Mutating an antibody Fv against a Micromonospora immunity protein

The target, a contact-dependent growth inhibition system immunity protein from Micromonospora: MATIEQLERSVWPDPGSDASFLVTRCAHLRRKPLAEFTVEDLRMMLGQEIGVPALLPLAVQVLLRDPLVEGDYYPGDLLSNVLRLPD

The starting Fv, with VH and VL each numbered sequentially: VH: QVQLVQSGAEMKKPGSSVKVSCKASGGTSSRYLLDWVRQAPGQGLEWMGGIISIFGAAKYAEKFQGRLTITADRATNTAYMELSSLRFEDTAIYYCARWEVYKGLIIPGAYWGQGTLVTVSS VL: DIVMTQSPLSLPVTPGEPASISCRSNQSLLHSNGNRYVNWYLQRPGQSPQVLIYFGSNRAPGVPDRFSGSGSGTDFTLKISRVEAEDVGVYYCMQISHTPYTFGPGTKVDIK

Structure prediction before any mutation:
């Protein structure tokens, strides 16, 4: 049940109680087992460029099954975030 | 404006292989999704498979599984298809078609190459 | 595999008049999110296909507004409000819901 936190061997400070939804969710997702990641989890984290080495292979496998898979925004929103990643 | 330029026409014997290239120009990203689609003379369009250039992850229509290989070279922004064990019915124009993001939506087949005629005859 | 059909297969038109092309699938292409997983492409004589409509009703960049897509579920329509001479060619619908992606057989639009 590996998490990004475990694989990177890096513990982020807890976000403050007034942190945005995005900041809070990304911090939470760093502690989420990779096997439990949803399409939206992948879309959000890759869009923020968090955990890319761990998440990109998972995202590519999801996209191979359906490149138009949708997180919360539109068909292909995961694909769009993957294609926008820096080299 | 993205342009996709394909390699030239090929004359092949049954049982041989053909490799067709598709090079993107116009300052495009090395990260893309690209399909191969063929069209037999006088016939409609047939999706063969596609590739996500990141990690070279490809998916194939079942009828081509085992004889079609799709690859991508991100350094040269060039995708390839190789079709082996060619048969007479593989005579067709082969197109590459690249997906694009536009206003937050994905457009499959937003840009197409000019096509590559592959003729299989004895 | 999802089977796509088109009607009519041949459509002679007079410039200035409307045209309508039907596309039907053997499975619903309407996703629970409301999006329609069908595209339309035009292949002019001697040319590569070009996208006209994506996700049922969205016009691709540069496509004139005389082209429109509609429909839901298993039935989809491409309309040309006023046909121009440059609109001749073969129109294909394509489902993008499940691999293998499949095209309709094409509708050849010609000037009569």
């Amino acid at each position: 049940m590996a998490t990004i936190e475990q694989l990177e061997r890096s513990v982020w400070p807890d976000p403050g109680s007034d942190a945005s939804f995005l900041v809070t969710r990304c911090a939470h997702l760093r502690r989420k087992p990779l096997a439990e990641f949803t399409v939206e989890d992948l879309r959000m984290m890759l869009g923020q460029e968090i955990g890319v080495p761990a998440l990109l292979p998972l995202a590519v496998q999801v996209l191979l099954r359906d490149p138009l898979v949708e997180g919360d925004y539109y068909p292909g929103d995961l694909l769009s975030n993957v294609l926008r990643l820096p080299d | 404006q993205v342009q996709l330029v394909q390699s030239g026409a090929e004359m092949k014997k049954p049982g041989s292989s053909v490799k067709v290239s598709c090079k993107a120009s116009g300052g495009t990203s090395s990260r893309y999704l690209l399909d191969w689609v063929r069209q037999a003379p006088g016939q409609g369009l047939e999706w063969m498979g596609g590739i996500i250039s990141i990690f070279g992850a490809a998916k194939y229509a079942e009828k081509f599984q085992g004889r079609l290989t799709i690859t991508a070279d991100r350094a040269t922004n060039t995708a390839y298809m190789e079709l082996s064990s060619l048969r007479f019915e593989d005579t067709a124009i082969y197109y590459c078609a690249r997906w694009e993001v536009y206003k937050g939506l994905i457009i499959p087949g937003a840009y197409w190459g000019q096509g590559t005629l592959v003729t299989v005859s004895s | 595999d999802i089977v796509m059909t088109q009607s009519p297969l041949s459509l002679p038109v007079t410039p200035g008049e409307p045209a309508s092309i039907s596309c039907r699938s053997n499975q619903s292409l309407l996703h629970s999110n409301g999006n329609r997983y069908v595209n339309w492409y035009l292949q002019r004589p001697g040319q590569s296909p070009q996208v006209l409509i994506y996700f049922g009703s969205n016009r691709a960049p540069g496509v004139p507004d005389r082209f429109s897509g509609s429909g839901s579920g298993t039935d989809f329509t491409l309309k040309i409000s006023r046909v121009e001479a440059e609109d001749v060619g073969v129109y294909y619908c394509m489902q993008i819901s499940h691999t293998p992606y499949t095209f309709g057989p094409g509708t050849k639009v010609d000037i009569k």

All structures and effects on binding described here come from computation, not from experiment.

Step 1. Q: What happens on changing VH arginine 31 to lysine and VH isoleucine 106 to leucine? A: The pair is predicted to impair binding greatly. Originally, VH Arg31 forms a salt bridge with target Asp87 and touches Leu83 and Leu85, while VH Ile106 rests against target Leu68, Gly76, Leu79 and Ser80. The mutant cannot be placed reliably on the target, so contacts offer no explanation.

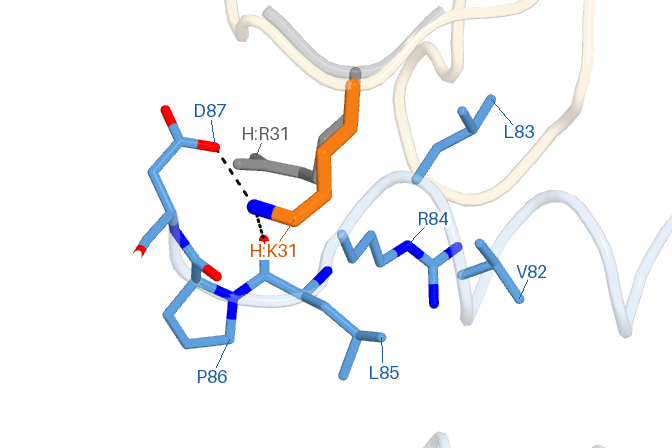
VH arginine 31 (gray) to lysine (orange), with target residues Val82 to Asp87 (blue). Here and below, any dashes link polar atoms that lie close in one sampled model; the text follows the consensus of the predictions, so the two can differ.

Step 2. Q: How does VL histidine 31 to arginine fare? A: It is predicted to improve binding. The histidine in CDR-L1 has no lasting contact, whereas the longer, positively charged arginine reaches target Asp66. That salt bridge plausibly explains the gain, and this design becomes the parent sequence.

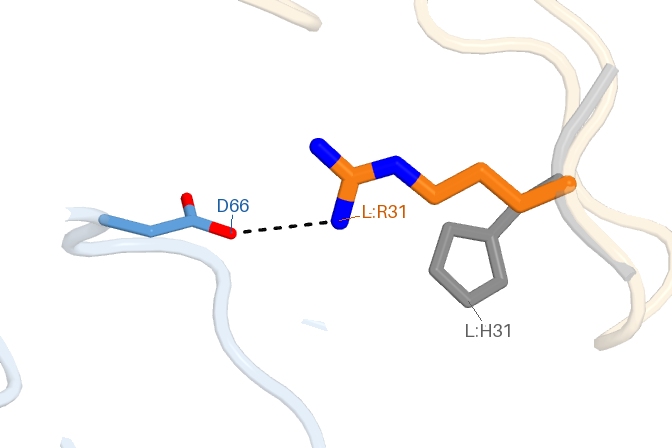
VL histidine 31 to arginine, with target Asp66.

Step 3. Q: What about VH arginine 31 to lysine, lysine 59 to threonine and valine 101 to isoleucine? A: Predicted binding is essentially unchanged, and the parent sequence stays. VH Lys31 preserves the salt bridge to target Asp87. VH Thr59 hydrogen-bonds to the target backbone at Leu64 instead of Arg65, and VH Ile101 adds target Leu83 to its Ser80 contact.

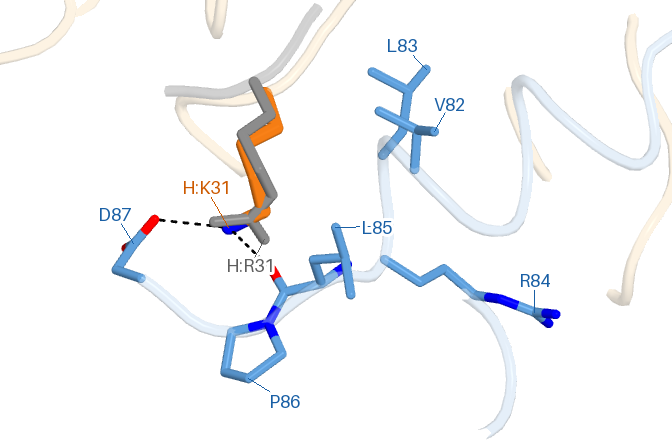
VH arginine 31 to lysine, with target Leu83, Leu85 and Asp87.

Step 4. Q: What follows from VH serine 30 to asparagine, arginine 31 to lysine and isoleucine 106 to proline? A: The combination is computed to be favorable, and all three mutations enter the parent sequence. VH Asn30, like serine, only grazes target Asp87, while VH Lys31 maintains the salt bridge. In CDR-H3, Pro106 loses target Ser80 but keeps Leu68, Gly76 and Leu79, and neighboring VH Ile105's forerunner, Leu105, gains target Pro75. Proline may steady the loop, but no mutation can be credited separately.

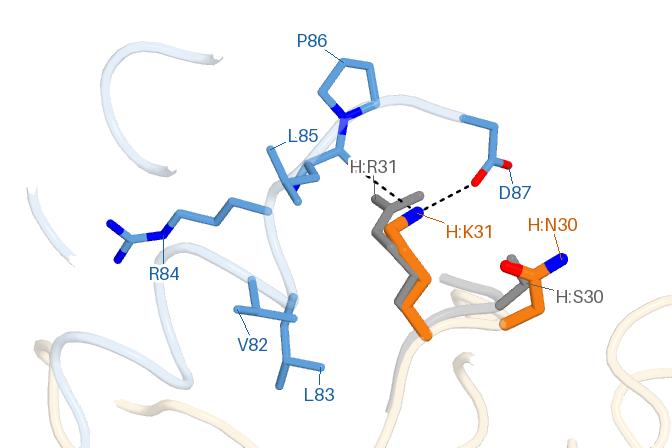
VH arginine 31 to lysine and serine 30 to asparagine, with target Val82 to Asp87.

Step 5. Q: How do VH tyrosine 32 to aspartate, VH isoleucine 54 to arginine and VL phenylalanine 55 to tryptophan perform? A: This design is expected to be a much weaker binder. VH Arg54 leaves the hydrophobic target residues Leu56 and Val60 for Asp87, and VH Lys31 loses its salt bridge there. The new charge may therefore sacrifice packing merely to replace an existing ion pair. The other two positions keep similar contacts.

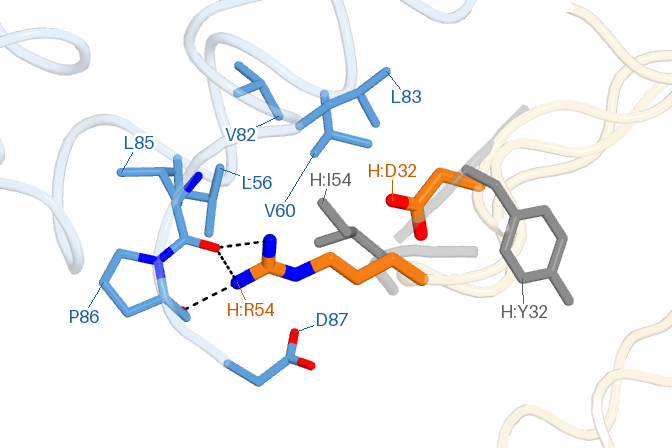
VH isoleucine 54 to arginine and tyrosine 32 to aspartate, with target Leu56, Val60, Leu83 and Asp87.

Step 6. Q: What is the effect of VH lysine 59 to arginine with VL phenylalanine 55 to tyrosine? A: Together they are computed to be strongly unfavorable. VH Arg59 keeps target Leu64 and adds Pro67, but VL Tyr55 only brushes target Leu68, where phenylalanine covers both Leu68 and Pro75. A hydroxyl may suit this nonpolar patch poorly. VH Trp99 also loses target Leu79.

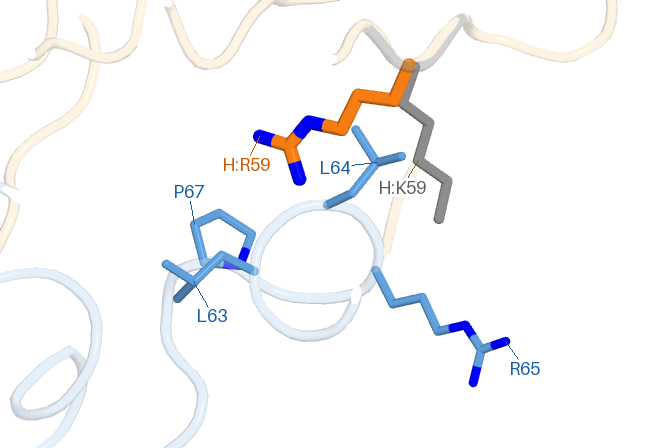
VH lysine 59 to arginine, with target Leu64, Arg65 and Pro67.

Step 7. Q: Suppose we change VH isoleucine 54 to phenylalanine, VL arginine 31 to histidine and VL phenylalanine 55 to methionine? A: The set is predicted to impair binding severely. VH Phe54 adds target Val82, and VL Met55 retains target Leu68 and Pro75. However, salt bridges disappear between VL position 31 and target Asp66, and between VH framework Arg74 and target Asp87. These losses may contribute, though the cause is not isolated.

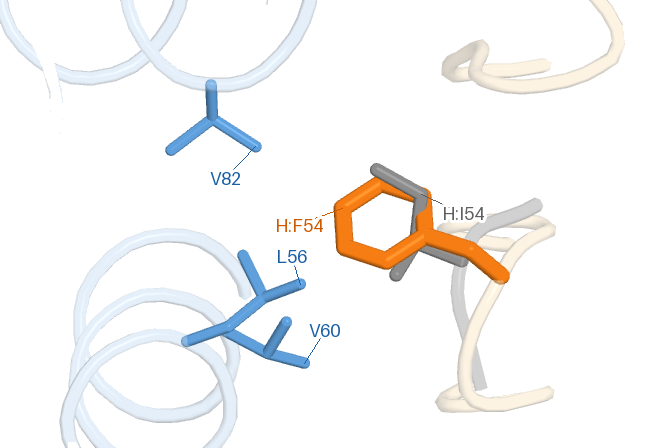
VH isoleucine 54 to phenylalanine, with target Leu56, Val60 and Val82.

Step 8. Q: What comes of VH proline 106 to isoleucine with VL arginine 31 to histidine? A: These reversions are computed to be about neutral, and the parent sequence is kept. VH Ile106 holds only target Gly76 and the bridge to target Asp66 vanishes, while VH Val101 picks up target Leu79 and Ser80. Repacking may compensate, so neither the proline nor the arginine appears indispensable.

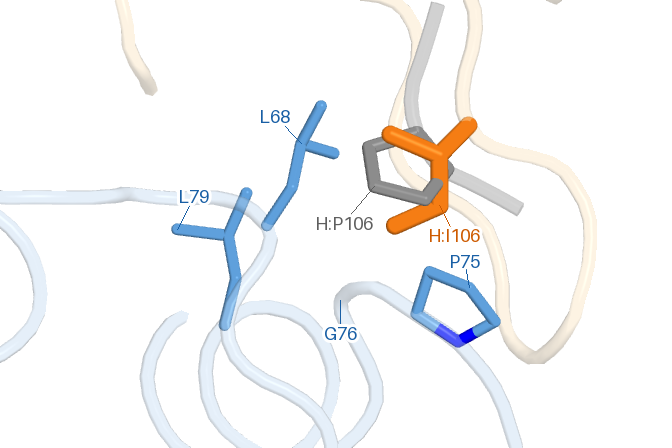
VH proline 106 to isoleucine, with target Leu68, Gly76 and Leu79.

Step 9. Q: How about VH alanine 57 to leucine and tryptophan 99 to tyrosine? A: A far weaker binder is expected. VH Leu57 adds target Val60 to its Leu64 contact. In CDR-H3, Trp99 spans target Pro67, Leu68 and Leu79, but tyrosine reaches only Leu79. The smaller ring probably leaves this hydrophobic surface underfilled, although the leucine could share the blame.

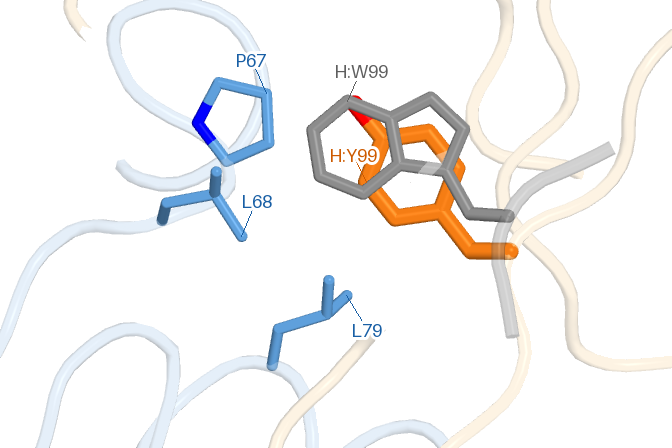
VH tryptophan 99 to tyrosine, with target Pro67, Leu68 and Leu79.

Step 10. Q: What does VH lysine 59 to isoleucine do alone? A: It is predicted to impair binding. Isoleucine keeps target Leu64 and adds Pro67, yet VH Ile52 loses target Leu64 and VH Arg74 loses its bridge to target Asp87. Extra nonpolar contact here may come at the cost of fit elsewhere.

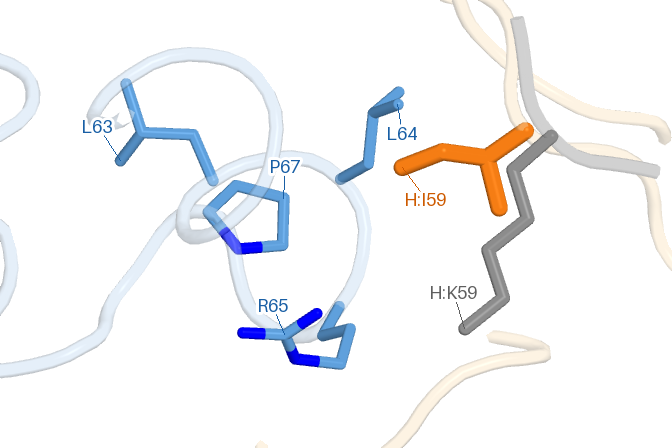
VH lysine 59 to isoleucine, with target Leu64 and Pro67.

Step 11. Q: What results from VH isoleucine 52 to threonine, VL tyrosine 37 to arginine and VL tyrosine 101 to histidine? A: The trio is computed to be highly unfavorable. VH Thr52 largely gives up isoleucine's packing against target Leu63 and Leu64. VL Arg37 gains a salt bridge to target Asp66 but loses Pro75, and VL His101 loses a faint contact with target Pro67. The new ion pair apparently cannot repay the lost hydrophobic contact.

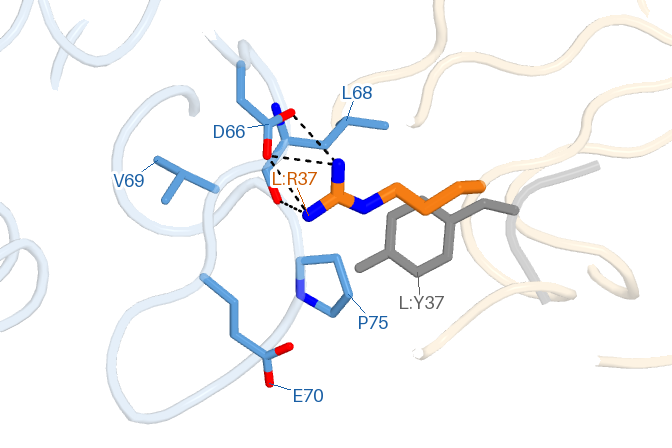
VL tyrosine 37 to arginine, with target Asp66, Leu68 and Pro75.

Step 12. Q: And VH asparagine 30 to serine, VH phenylalanine 55 to proline and VL asparagine 35 to lysine? A: The result is expected to be a weaker binder. In CDR-H2, Phe55 covers target Leu56, Pro57 and Val60, whereas proline touches only Val60, a likely source of the loss. VH Ser30 stays marginal, and VL Lys35 makes fuller contact with target Pro75.

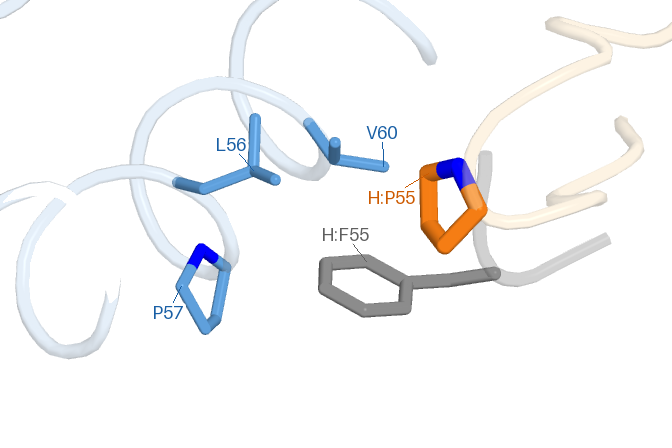
VH phenylalanine 55 to proline, with target Leu56, Pro57 and Val60.

Step 13. Q: What changes with VL asparagine 33 to alanine? A: Predicted binding hardly moves, and the mutation is not kept. The hydrogen bond to target Glu70 gives way to contact with Pro75. That bond seems dispensable, perhaps because water can satisfy the same polar groups.

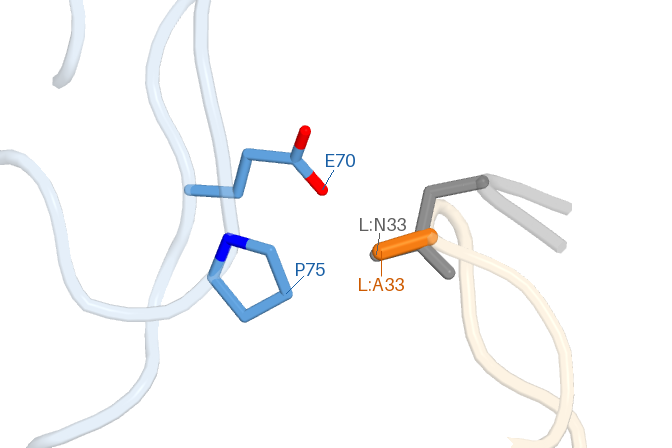
VL asparagine 33 to alanine, with target Glu70 and Pro75.

Step 14. Q: How do VH isoleucine 52 to tyrosine and phenylalanine 55 to glycine work together? A: They are computed to be unfavorable. VH Tyr52 adds target Val60 and a hydrogen bond to the Leu63 backbone. VH Gly55, lacking a side chain, abandons target Leu56, Pro57 and Val60. As in step 12, shrinking this position accompanies a loss, suggesting that it needs bulk.

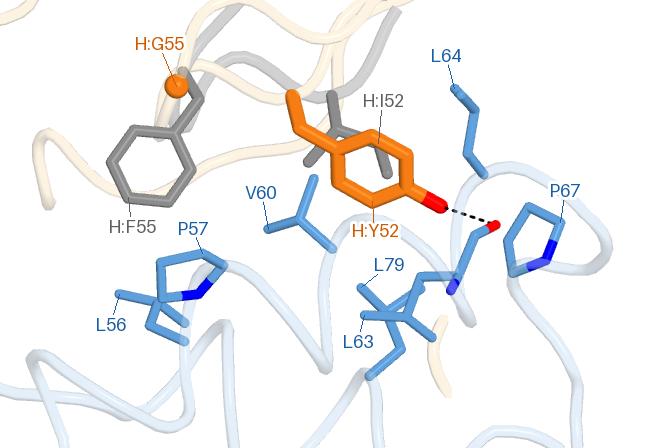
VH isoleucine 52 to tyrosine and phenylalanine 55 to glycine, with target Leu56, Pro57, Val60, Leu63 and Leu64.

Step 15. Q: What happens with VH phenylalanine 55 to leucine and leucine 105 to isoleucine? A: The pair is predicted to improve binding and joins the parent sequence. VH Leu55 still covers target Leu56, Pro57 and Val60, so an aromatic ring seems unnecessary. VH position 105 shifts from target Pro75 to Tyr74, to which the VH Gly104 backbone now hydrogen-bonds. Either mutation could supply the gain.

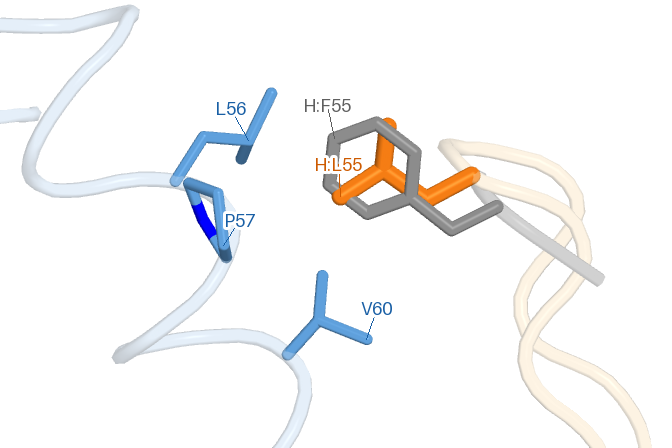
VH phenylalanine 55 to leucine, with target Leu56, Pro57 and Val60.

Step 16. Q: What about VH isoleucine 105 to tyrosine? A: This mutant is expected to be a weaker binder. Tyrosine keeps target Tyr74 and adds Pro75, while VH Pro106 regains target Leu68. These added contacts do not explain the decline.

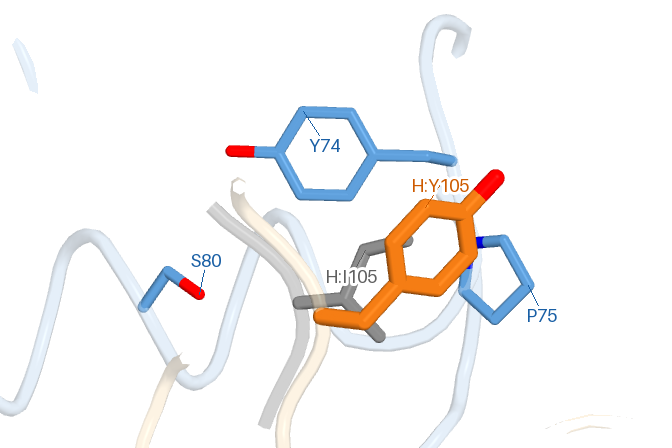
VH isoleucine 105 to tyrosine, with target Tyr74, Pro75 and Ser80.

The best design comes from step 15 and carries VH Asn30, Lys31, Leu55, Ile105 and Pro106, plus VL Arg31. Its interface is confidently modelled, and it is predicted to bind far better than the starting Fv.

Its sequence: VH: QVQLVQSGAEMKKPGSSVKVSCKASGGTSNKYLLDWVRQAPGQGLEWMGGIISILGAAKYAEKFQGRLTITADRATNTAYMELSSLRFEDTAIYYCARWEVYKGIPIPGAYWGQGTLVTVSS VL: DIVMTQSPLSLPVTPGEPASISCRSNQSLLRSNGNRYVNWYLQRPGQSPQVLIYFGSNRAPGVPDRFSGSGSGTDFTLKISRVEAEDVGVYYCMQISHTPYTFGPGTKVDIK

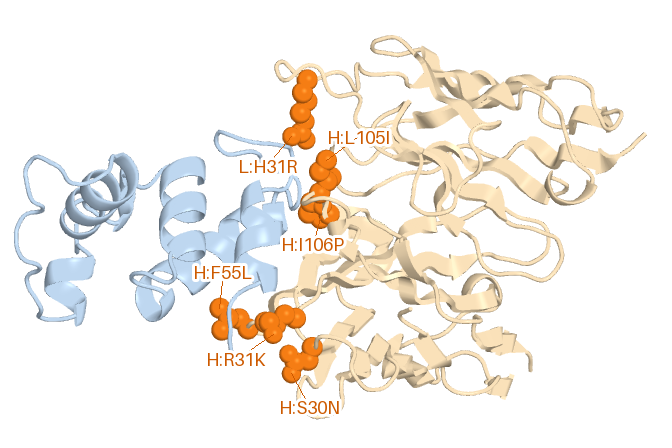
The final complex, with the target pale blue, the binder pale orange and side chains that differ from the start as orange spheres.

For this target, the predictions favor a hydrophobic center flanked by positive charges. Aliphatic VH Ile52, Ile54 and Leu55 suit the target surface around Leu56, Pro57, Val60 and Leu63. Aromatic VH Trp99, VL Tyr37 and VL Phe55 cover target Pro67, Leu68, Pro75 and Leu79, with compact VH Ile105 and Pro106 alongside. VH Lys31 and Arg74 pair with target Asp87, and VL Arg31 with target Asp66, a helpful but apparently optional bridge.

The predictions argue against isoleucine at VH 59 and tyrosine at VH 105. Less certainly, since these mutations come in groups, they disfavor shrinking VH 55 to proline or glycine, replacing VH Trp99 or VL Phe55, and trading hydrophobic packing for new charges.